Antibody side chains at the surface of an ArsR family regulator

The surface this antibody covers spans a stretch of beta strand and several neighbouring helices, with charged side chains scattered among hydrophobic ones. It belongs to a DNA-binding transcriptional regulator of the ArsR family, from Pseudomonadota.

Target sequence: MTQLQVRRTEAANACIEVLDTAFFNALCEPVRVQLVRALVLQGEADIQTIAAGFKQDRSVISRHLQVLEKAGIVFSTKTGRHQIFQLNGPEIVERMEAMLRLMRTLVPICCPGR

Starting antibody Fv: VH: QVQLQESGPGLVKPSETLSLTCTVSGGSGSISNYYWGWIRQPPGKGLEWIGSILGSTNAYYNPSLKSRVTISVDTSKNQFSLKMNSMTAADTAVYYCARNMMEYSGSEVRSYISAFAYWGQGTLVTVSS VL: QSALTQPPSVSGAPGQRVAISCTGSSAKYLLAYSVHWYQQLPRTAPKLLIYGNSKRPSGVPDRFSGSQSGTSASLVITGLQPEDEADYFCQSRDISLNARVFGTGTKVTVL

Here is the predicted structure of the unmutated complex.
Amino acid sequence: MTQLQVRRTEAANACIEVLDTAFFNALCEPVRVQLVRALVLQGEADIQTIAAGFKQDRSVISRHLQVLEKAGIVFSTKTGRHQIFQLNGPEIVERMEAMLRLMRTLVPICCPGR
Amino acid sequence: QVQLQESGPGLVKPSETLSLTCTVSGGSGSISNYYWGWIRQPPGKGLEWIGSILGSTNAYYNPSLKSRVTISVDTSKNQFSLKMNSMTAADTAVYYCARNMMEYSGSEVRSYISAFAYWGQGTLVTVSS
Amino acid sequence: QSALTQPPSVSGAPGQRVAISCTGSSAKYLLAYSVHWYQQLPRTAPKLLIYGNSKRPSGVPDRFSGSQSGTSASLVITGLQPEDEADYFCQSRDISLNARVFGTGTKVTVL
């Protein structure tokens, strides 16, 4: 195996570890992208306020929010009966920057030339 | 000027559960809007991350400890807590609570939430046989 | 067995330059997430010294600098002073496990 082939294999394996994650999987659903947009517009909101802008019923919206929460894209705070959702902006930024840094190491290996 | 203070027992018997609380004072904003972490250091040894929590729900744990660790937040008391089951002599350490960094750079947003910017003074927990 | 390896100790005379390496055990470390550095003076809590590979918090002198290339990071102390005698730890984030990982630690001795 050549040194280039070894480098390509290591880079490909590292790429899978970054791309095959709950973070990307959570964003692969159009309704979850629209939930992110809703939280950008509102800043923070409870499930009733969020769901009012969607055709899906409240239980479906709640399950999508749980997927986003498990992925670290949103978080929530409970105060008594209220659960308030917010975007986890700092987490999103750090993950996107990490992905960008990894992609920059791959380009010289996979895509030589111009 | 956020300040963190660990509290709890300094001595735990083998097989019992450690319970520590970190009380947060000073600073601005809700405790639930920051990442909070627990880190430990056995005497004369290195640092080990135990786990972190954001808000009320998203806790992340060191895989080697995950089966026996729980971190929780009490927003009404400005506190977050660590419970660790099945303590052994190997768990003797100084336990620190900490807050992660949240910082912007001018008009450019950058996040370093994996960095621990503020630390408590630490509390020694000894597990005696 | 730590994912981030540092030399156990380094030493230098006052005014000299010392460098501390932090090396990932596999390609997945340090390629994606930034490295942070902590100073731990004797019998004290760690203090954030460098974050985001190379940035200094307010109050940290510019004789402390950090850099990262590939699976290795470096903390450099120039103009070494007696108060720099401490333990130094690197820290990063595991891509696959969402775990915070500390380096093995380095004792800096000022001769």
């Amino acid at each position: 195996m050549t040194q280039l082939q070894v480098r390509r294999t290591e880079a490909a394996n590292a790429c899978i570890e970054v791309l095959d994650t709950a973070f990307f999987n959570a964003l692969c659903e159009p309704v979850r992208v629209q939930l992110v947009r809703a939280l950008v517009l509102q800043g923070e909101a409870d499930i009733q306020t969020i769901a009012a802008g969607f055709k899906q019923d409240r239980s479906v919206i709640s399950r999508h929010l749980q997927v986003l929460e498990k992925a670290g894209i949103v978080f929530s705070t409970k105060t008594g009966r209220h659960q308030i959702f917010q975007l986890n902006g700092p987490e999103i930024v750090e993950r996107m920057e990490a992905m960008l840094r990894l992609m920059r190491t791959l380009v010289p290996i996979c895509c030589p030339g111009r | 000027q956020v300040q963190l203070q660990e509290s709890g027992p300094g001595l735990v018997k083998p097989s019992e559960t450690l319970s520590l609380t970190c009380t947060v004072s000073g600073g601005s904003g809700s405790i639930s809007n920051y990442y909070w972490g627990w880190i430990r250091q056995p005497p004369g040894k290195g640092l080990e991350w135990i786990g972190s929590i954001l808000g009320s729900t998203n806790a992340y744990y060191n895989p080697s400890l995950k089966s026996r660790v729980t971190i929780s937040v009490d927003t009404s008391k400005n506190q977050f807590s660590l419970k660790m089951n099945s303590m052994t002599a190997a768990d003797t350490a100084v336990y620190y609570c900490a807050r992660n960094m949240m910082e912007y750079s001018g008009s450019e947003v950058r996040s370093y939430i994996s960095a621990f910017a503020y630390w408590g003074q630490g509390t020694l927990v000894t597990v005696s046989s | 067995q730590s994912a981030l390896t540092q030399p156990p100790s380094v030493s230098g005379a006052p005014g000299q330059r010392v460098a501390i390496s932090c090396t990932g055990s596999s390609a997945k470390y340090l390629l994606a997430y930034s490295v942070h550095w902590y100073q731990q003076l004797p019998r004290t809590a760690p203090k954030l010294l460098i974050y985001g590979n190379s940035k200094r918090p307010s109050g940290v002198p510019d004789r402390f600098s950090g850099s990262q290339s590939g699976t290795s990071a470096s903390l450099v102390i120039t103009g070494l002073q007696p108060e720099d005698e401490a333990d130094y730890f690197c820290q990063s984030r595991d891509i696959s496990l969402n775990a915070r990982v500390f380096g093995t630690g380095t004792k800096v001795t000022v001769l």

Antibody residues are marked VH or VL and numbered sequentially along each chain, and all unmarked residues belong to the target. Each variant is compared with the reference, the best design up to that point, beginning with the starting Fv. The structures and the outcomes judged from their interfaces are all computed, and none is measured.

1. What happens on changing VL leucine 31 to glycine? Result: the variant comes out level in the prediction, and the reference stands. In CDR-L1, VL Leu31 rests against Leu102 on a target helix. Glycine gives up that hydrophobic contact and only grazes Arg101, which suggests that the leucine side chain contributes little.

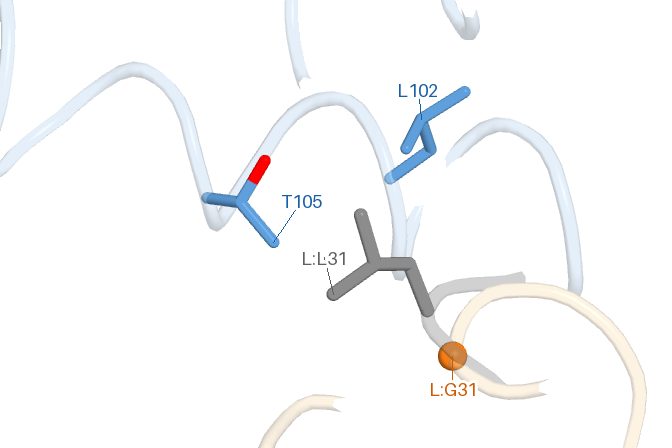
VL leucine 31 to glycine near Leu102 and Thr105, with the old side chain gray, the new one orange and target residues blue. Throughout, dashed lines are the polar contacts of just the one model drawn; a bond that most other predictions lack is treated as absent in the text.

2. How does the design respond to VH asparagine 33 to lysine, VH arginine 110 to lysine and VL tyrosine 33 to phenylalanine? Result: the prediction shows no real difference, so none is kept. In CDR-H1, VH Lys33 turns a faint contact into a salt bridge with Glu44 and a hydrogen bond to Gln86. VH position 110, in CDR-H3, stays at the fringe of Val93 and Glu97, while VL Phe33 lies against Glu94 and Ala98 just as tyrosine does. Elsewhere, VL Lys28 pairs with Glu17 and VH Ile113 gains a backbone hydrogen bond to Glu94. The added contacts bring no evident benefit.

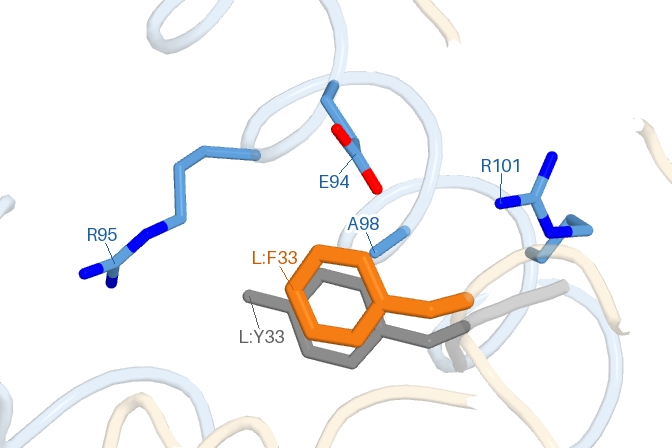
VL tyrosine 33 to phenylalanine beside Glu94, Arg95, Ala98 and Arg101.

3. What about VL tyrosine 33 to glycine? Result: it finishes about even in the prediction and is set aside. The ring's packing against Glu94 and Ala98 disappears, as does that of VL Ile95 against Glu17 and Val18 and of VH Ser111 against Val93. The VL Lys28 and VH Ile113 bonds seen in variant 2 appear again and may compensate. In this reference, the ring seems dispensable.

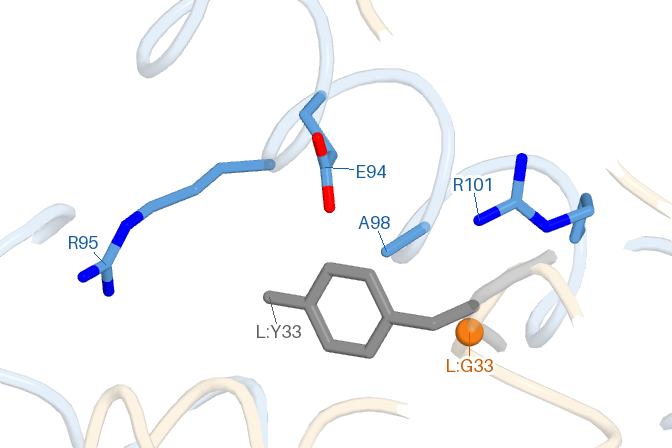
VL tyrosine 33 to glycine, shown with Glu94, Arg95, Ala98 and Arg101.

4. How does VL leucine 31 to glutamine fare? Result: the prediction is essentially unchanged, and so is the reference. The polar glutamine only skims Arg101, Leu102 and Thr105, where leucine sits against Leu102. The same VL Lys28 and VH Ile113 bonds form. As with glycine, losing the hydrophobic side chain has no apparent net cost.

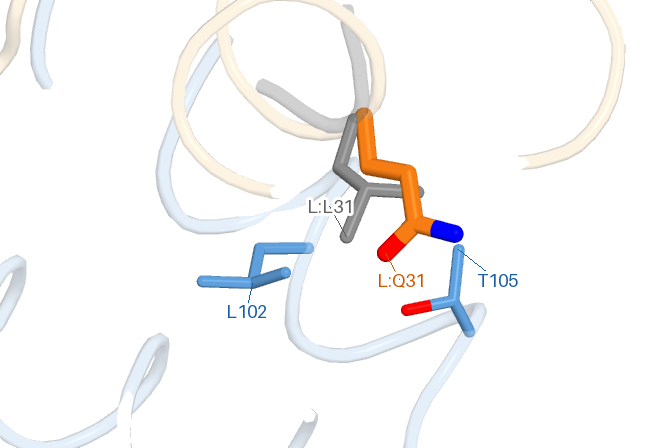
VL leucine 31 to glutamine next to Leu102 and Thr105.

5. What follows from VL asparagine 53 to aspartate? Result: the variant comes out ahead in the prediction and becomes the reference. This CDR-L2 asparagine has no lasting contact with the target, whereas aspartate forms a salt bridge with Arg101. The two side chains are nearly the same size, so the new negative charge is the likely cause. VH Ser111 and VH Ile113 also settle against Glu94, the latter adding a backbone hydrogen bond.

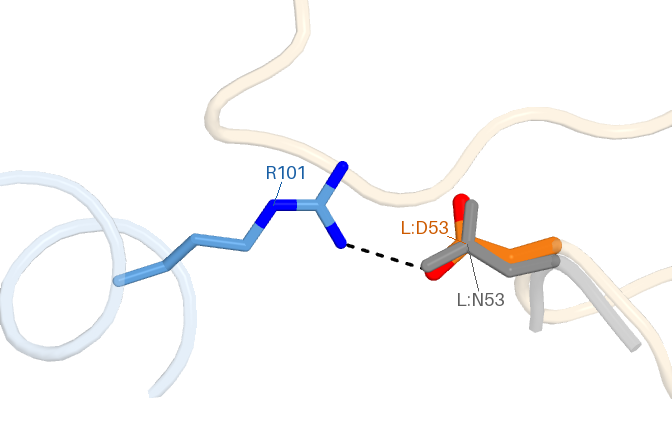
VL asparagine 53 to aspartate, with Arg101.

6. What is the effect of VL serine 96 to lysine? Result: predicted performance holds steady, and serine stays. In CDR-L3, the short serine hardly reaches Glu17, while lysine lies against it. Despite their opposite charges, no salt bridge forms, and the extra packing seems to count for little.

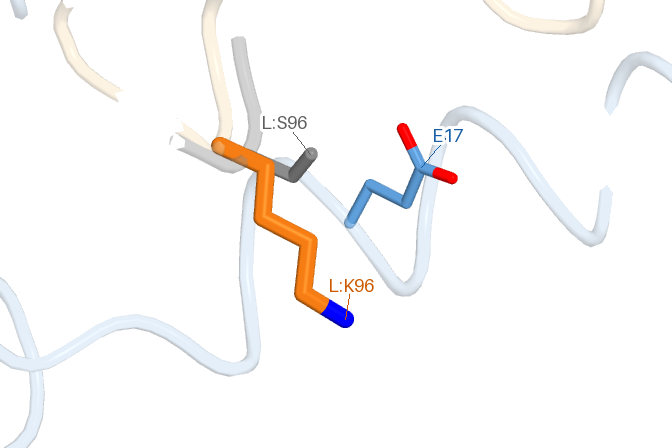
VL serine 96 to lysine beside Glu17.

7. What comes of combining VH threonine 57 to valine, VL tyrosine 33 to arginine and VL aspartate 53 to serine? Result: this variant falls behind in the prediction and is dropped. VL Ser53 gives up the salt bridge to Arg101. VL Arg33 loses the tyrosine's packing along Glu94, Arg95 and Ala98, as well as its backbone hydrogen bond to Arg101. VL Gln68 also leaves Arg101, and VH Ser114 loses its backbone bond to Glu94. In CDR-H2, VH Val57 gains packing against Lys78, and VH Asn58 adds hydrogen bonds. Given variant 5, the missing aspartate is a plausible cause, though the other changes may contribute.

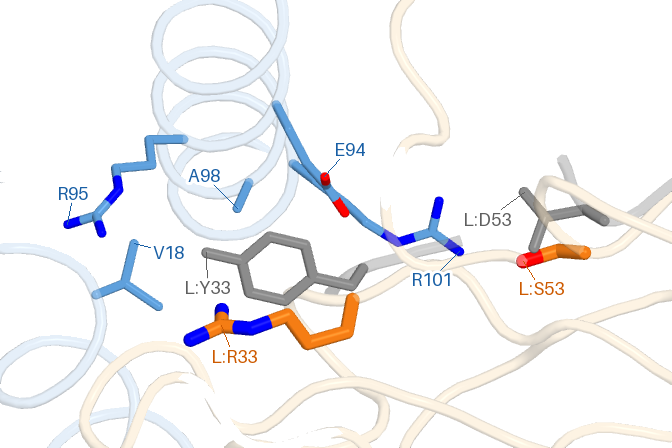
VL tyrosine 33 to arginine and VL aspartate 53 to serine, with Val18, Glu94, Arg95, Ala98 and Arg101.

8. Where do VH serine 56 to lysine, VH serine 114 to threonine and VL serine 26 to threonine leave the design? Result: behind in the prediction, so the reference is retained. In CDR-H2, VH Ser56 hydrogen-bonds backbone to backbone with Ser76, rests against Thr77 and bonds to the backbone of Lys78. Lysine keeps only a glancing contact with this strand, perhaps because it is too long or lies near the like charge of Lys78. VH Thr114, in CDR-H3, still bonds to Glu94, but no longer through its backbone, and VL Thr26 loses a marginal contact with Glu10. The loosened strand looks the likeliest cause, although no change is tested alone.

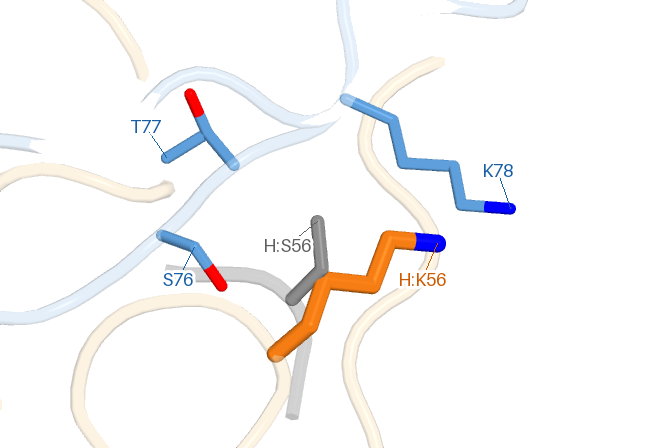
VH serine 56 to lysine alongside Ser76, Thr77 and Lys78.

9. Where do VH serine 32 to asparagine, VH leucine 54 to isoleucine and VH serine 56 to threonine leave it? Result: ahead in the prediction, and all three pass into the new reference. Each preserves the earlier contacts: VH Asn32 against Thr77, VH Ile54 against Phe75, and VH Thr56 along Ser76 to Lys78. Next door, VH Thr57 gains a hydrogen bond to the backbone of Ser76, while VL Tyr29 slips off Ala14. Isoleucine and threonine branch close to the backbone and favor extended conformations, so they may steady CDR-H2 against the strand. The credit belongs to the group as a whole.

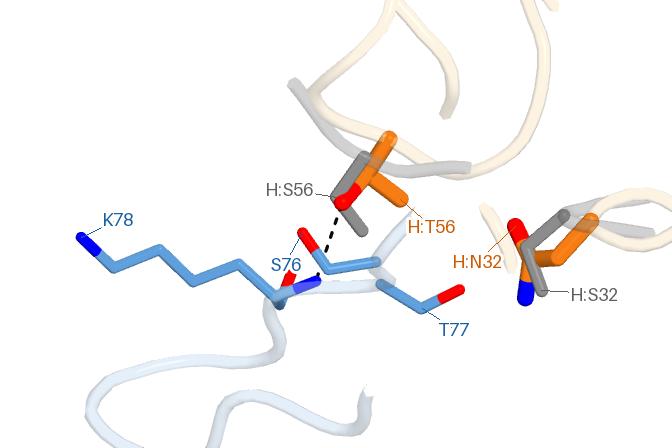
VH serine 56 to threonine and VH serine 32 to asparagine, near Ser76, Thr77 and Lys78.

10. What does VL asparagine 98 to aspartate do? Result: the prediction puts it on a par with the reference, which stays. This CDR-L3 asparagine sits at the edge of Glu91 and Arg95. Aspartate forms a salt bridge with Arg95 but also approaches the negative Glu91, so attraction and repulsion may cancel. The same substitution at VL position 53 meets Arg101 without such a conflict.

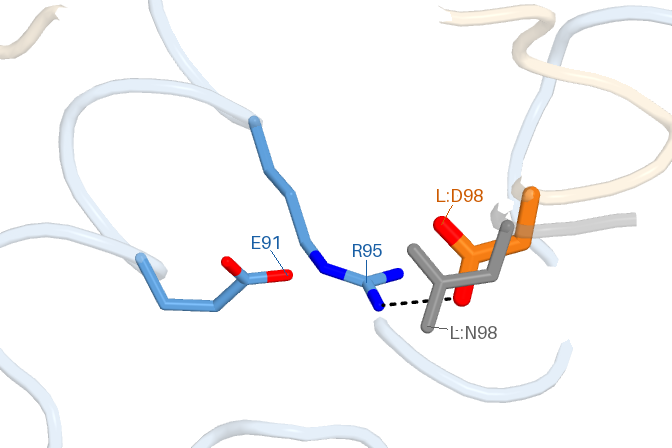
VL asparagine 98 to aspartate near Glu91 and Arg95.

11. How does VL leucine 31 to glycine fare in the present reference? Result: it is again level in the prediction and is not adopted. VL Leu31 now hydrogen-bonds to Arg101 through its backbone, and glycine leaves just a light contact. Other groups around Arg101, including VL Asp53, may make that bond expendable.

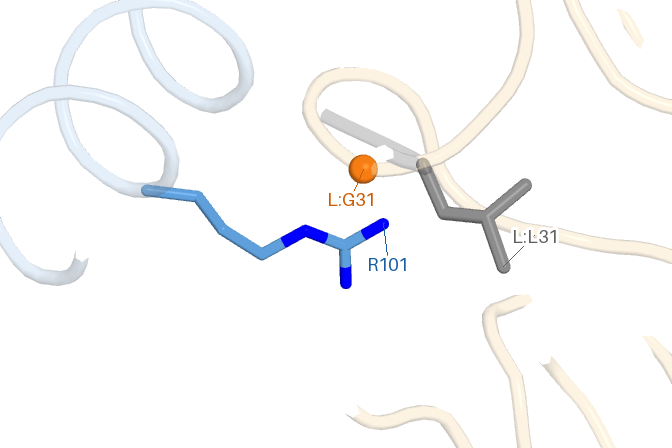
VL leucine 31 to glycine, shown with Arg101.

12. What happens with VH glycine 55 to proline, VH arginine 110 to glutamine and VL serine 34 to glycine? Result: the variant lands far behind in the prediction and is discarded. VH Gly55 lies lightly along Phe75 to Thr77. With proline that contact goes, and neighbouring VH Thr56 loses its bonds to the Ser76 and Lys78 backbones. Proline restricts backbone angles and may distort the loop. VH Gln110 also forfeits the salt bridge that arginine now makes with Glu97, and VH Tyr35 loses its bond to Glu91. VL position 34 only grazes Arg101 either way, so suspicion falls mainly on the VH changes.

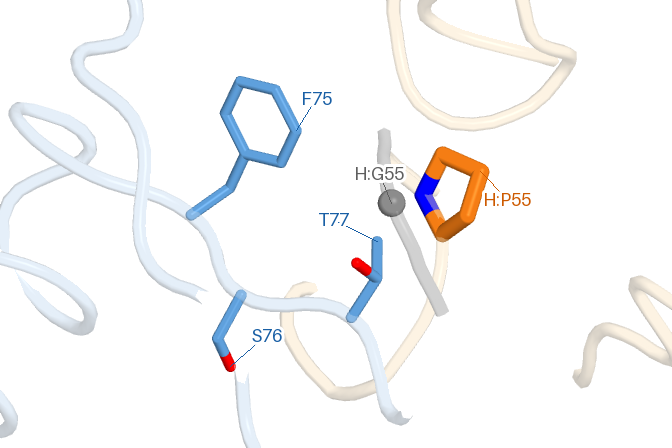
VH glycine 55 to proline beside Phe75, Ser76 and Thr77.

13. What about VH isoleucine 54 to tyrosine, VH tyrosine 60 to serine and VH arginine 110 to tyrosine? Result: the prediction leaves this combination far behind, and the reference holds. VH Tyr54 still meets Phe75 and now reaches Asn88, but VH Ser60 loses slight contacts with Glu69 and Gly72, and VH Tyr110 loses the Glu97 salt bridge. Hydrogen bonds also vanish from VH Tyr35 to Glu91, VH Asn58 to Val74 and VL Leu31 to Arg101. The bulkier ring at VH position 54 may displace its neighbours, though the lost charge, shared with variant 12, could matter as much.

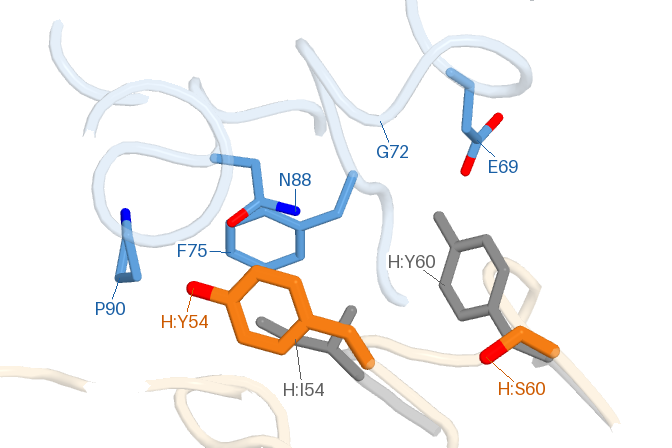
VH isoleucine 54 to tyrosine and VH tyrosine 60 to serine, with Glu69, Gly72, Phe75, Asn88 and Pro90.

14. How does the design take VH glycine 55 to phenylalanine, VL tyrosine 33 to phenylalanine and VL arginine 93 to threonine? Result: it trails by a wide margin in the prediction, and none is kept. VH Phe55 packs against Phe75, but VH Thr56 loses its hold on Ser76 to Lys78. Much the same happens with proline, which suggests that the loop needs glycine's small size or flexibility. In CDR-L3, VL Thr93 abandons salt bridges with Glu91 and Glu94, probably a greater loss than the relief of repulsion from Arg95. VL Phe33 keeps its packing but lacks the backbone bond to Arg101. These effects cannot be separated here.

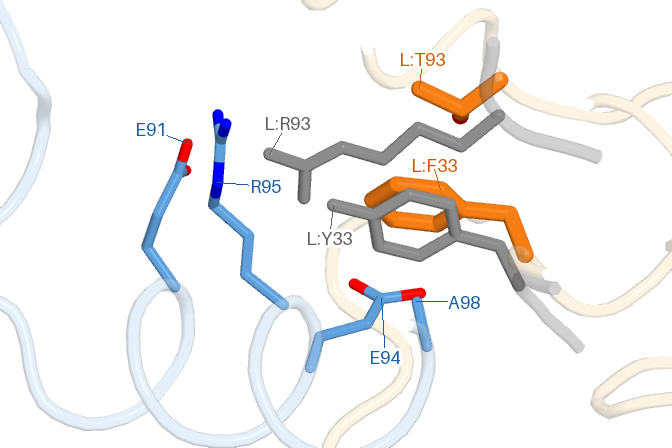
VL tyrosine 33 to phenylalanine and VL arginine 93 to threonine, with Glu91, Glu94, Arg95 and Ala98.

15. What follows from VH tyrosine 34 to phenylalanine? Result: no appreciable shift in the prediction, so tyrosine remains. Neither residue has a persistent target contact at this CDR-H1 position, and removing the hydroxyl appears to leave the interface undisturbed.

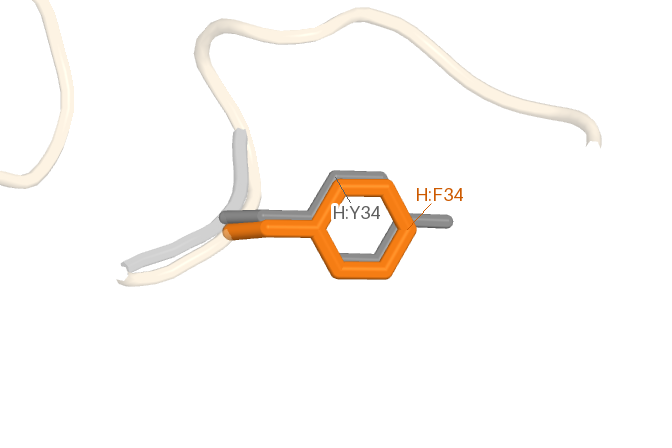
VH tyrosine 34 to phenylalanine, with no target residue near enough to draw.

16. How does VL serine 96 to lysine fare in the present reference? Result: the two come out about even in the prediction, and the reference stands. Lysine again extends serine's faint contact into packing against Glu17, without a salt bridge. Meanwhile VL Ile95 comes off Glu17 and VL Gln68 stops packing against Arg101, so contacts seem merely to be exchanged.

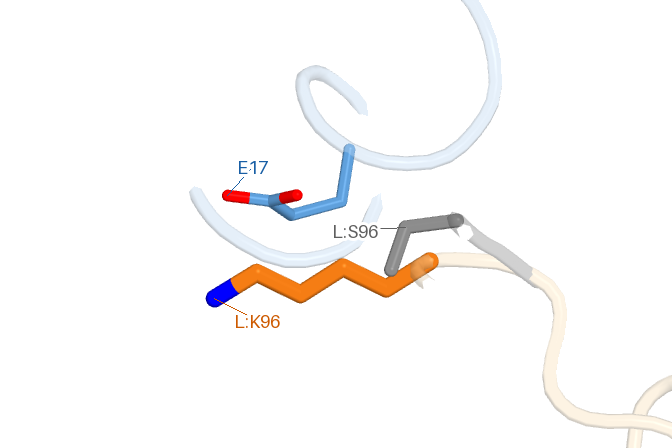
VL serine 96 to lysine, shown with Glu17.

The best design overall is variant 9, which comes out ahead of the start and has a confidently predicted interface. It carries VL asparagine 53 to aspartate, VH serine 32 to asparagine, VH leucine 54 to isoleucine and VH serine 56 to threonine.

Final Fv: VH: QVQLQESGPGLVKPSETLSLTCTVSGGSGSINNYYWGWIRQPPGKGLEWIGSIIGTTNAYYNPSLKSRVTISVDTSKNQFSLKMNSMTAADTAVYYCARNMMEYSGSEVRSYISAFAYWGQGTLVTVSS VL: QSALTQPPSVSGAPGQRVAISCTGSSAKYLLAYSVHWYQQLPRTAPKLLIYGDSKRPSGVPDRFSGSQSGTSASLVITGLQPEDEADYFCQSRDISLNARVFGTGTKVTVL

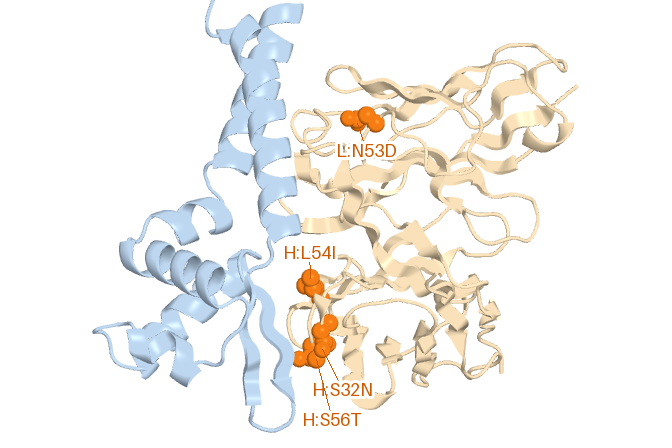
The final complex, with the target pale blue, the binder pale orange and side chains that differ from the start as orange spheres.

What does this target want from a binder? Along the strand from Val74 to Lys78, the predictions favor a compact CDR-H2 that bonds to the target's backbone: isoleucine at VH 54 against Phe75, glycine at VH 55, and a small hydroxyl-bearing residue at VH 56. VH Asn32 lies against Thr77, and VH Thr57 and VH Asn58 add hydrogen bonds. This evidence comes from combined changes, so the individual preferences are inferred.

Along the helix from Pro90 to Leu102, the predictions favor matched charges. Aspartate at VL 53, facing Arg101, is the only change shown to help on its own. Arginines at VL 93, facing Glu91 and Glu94, and at VH 110, facing Glu97, also look worth keeping. VH Tyr35 bonds to Asn88 and Glu91, while VH Met102, VH Ser111, VH Ile113 and VH Ser114 cover the start of the helix. VL positions 31 and 96 tolerate the alternatives tried, as does VL 33 with glycine in the starting design.

The predictions argue against proline or bulky side chains in VH 54 to 56 and against removing the paired charges. They show no gain from a new charge placed between an acid and a base, as at VL 98.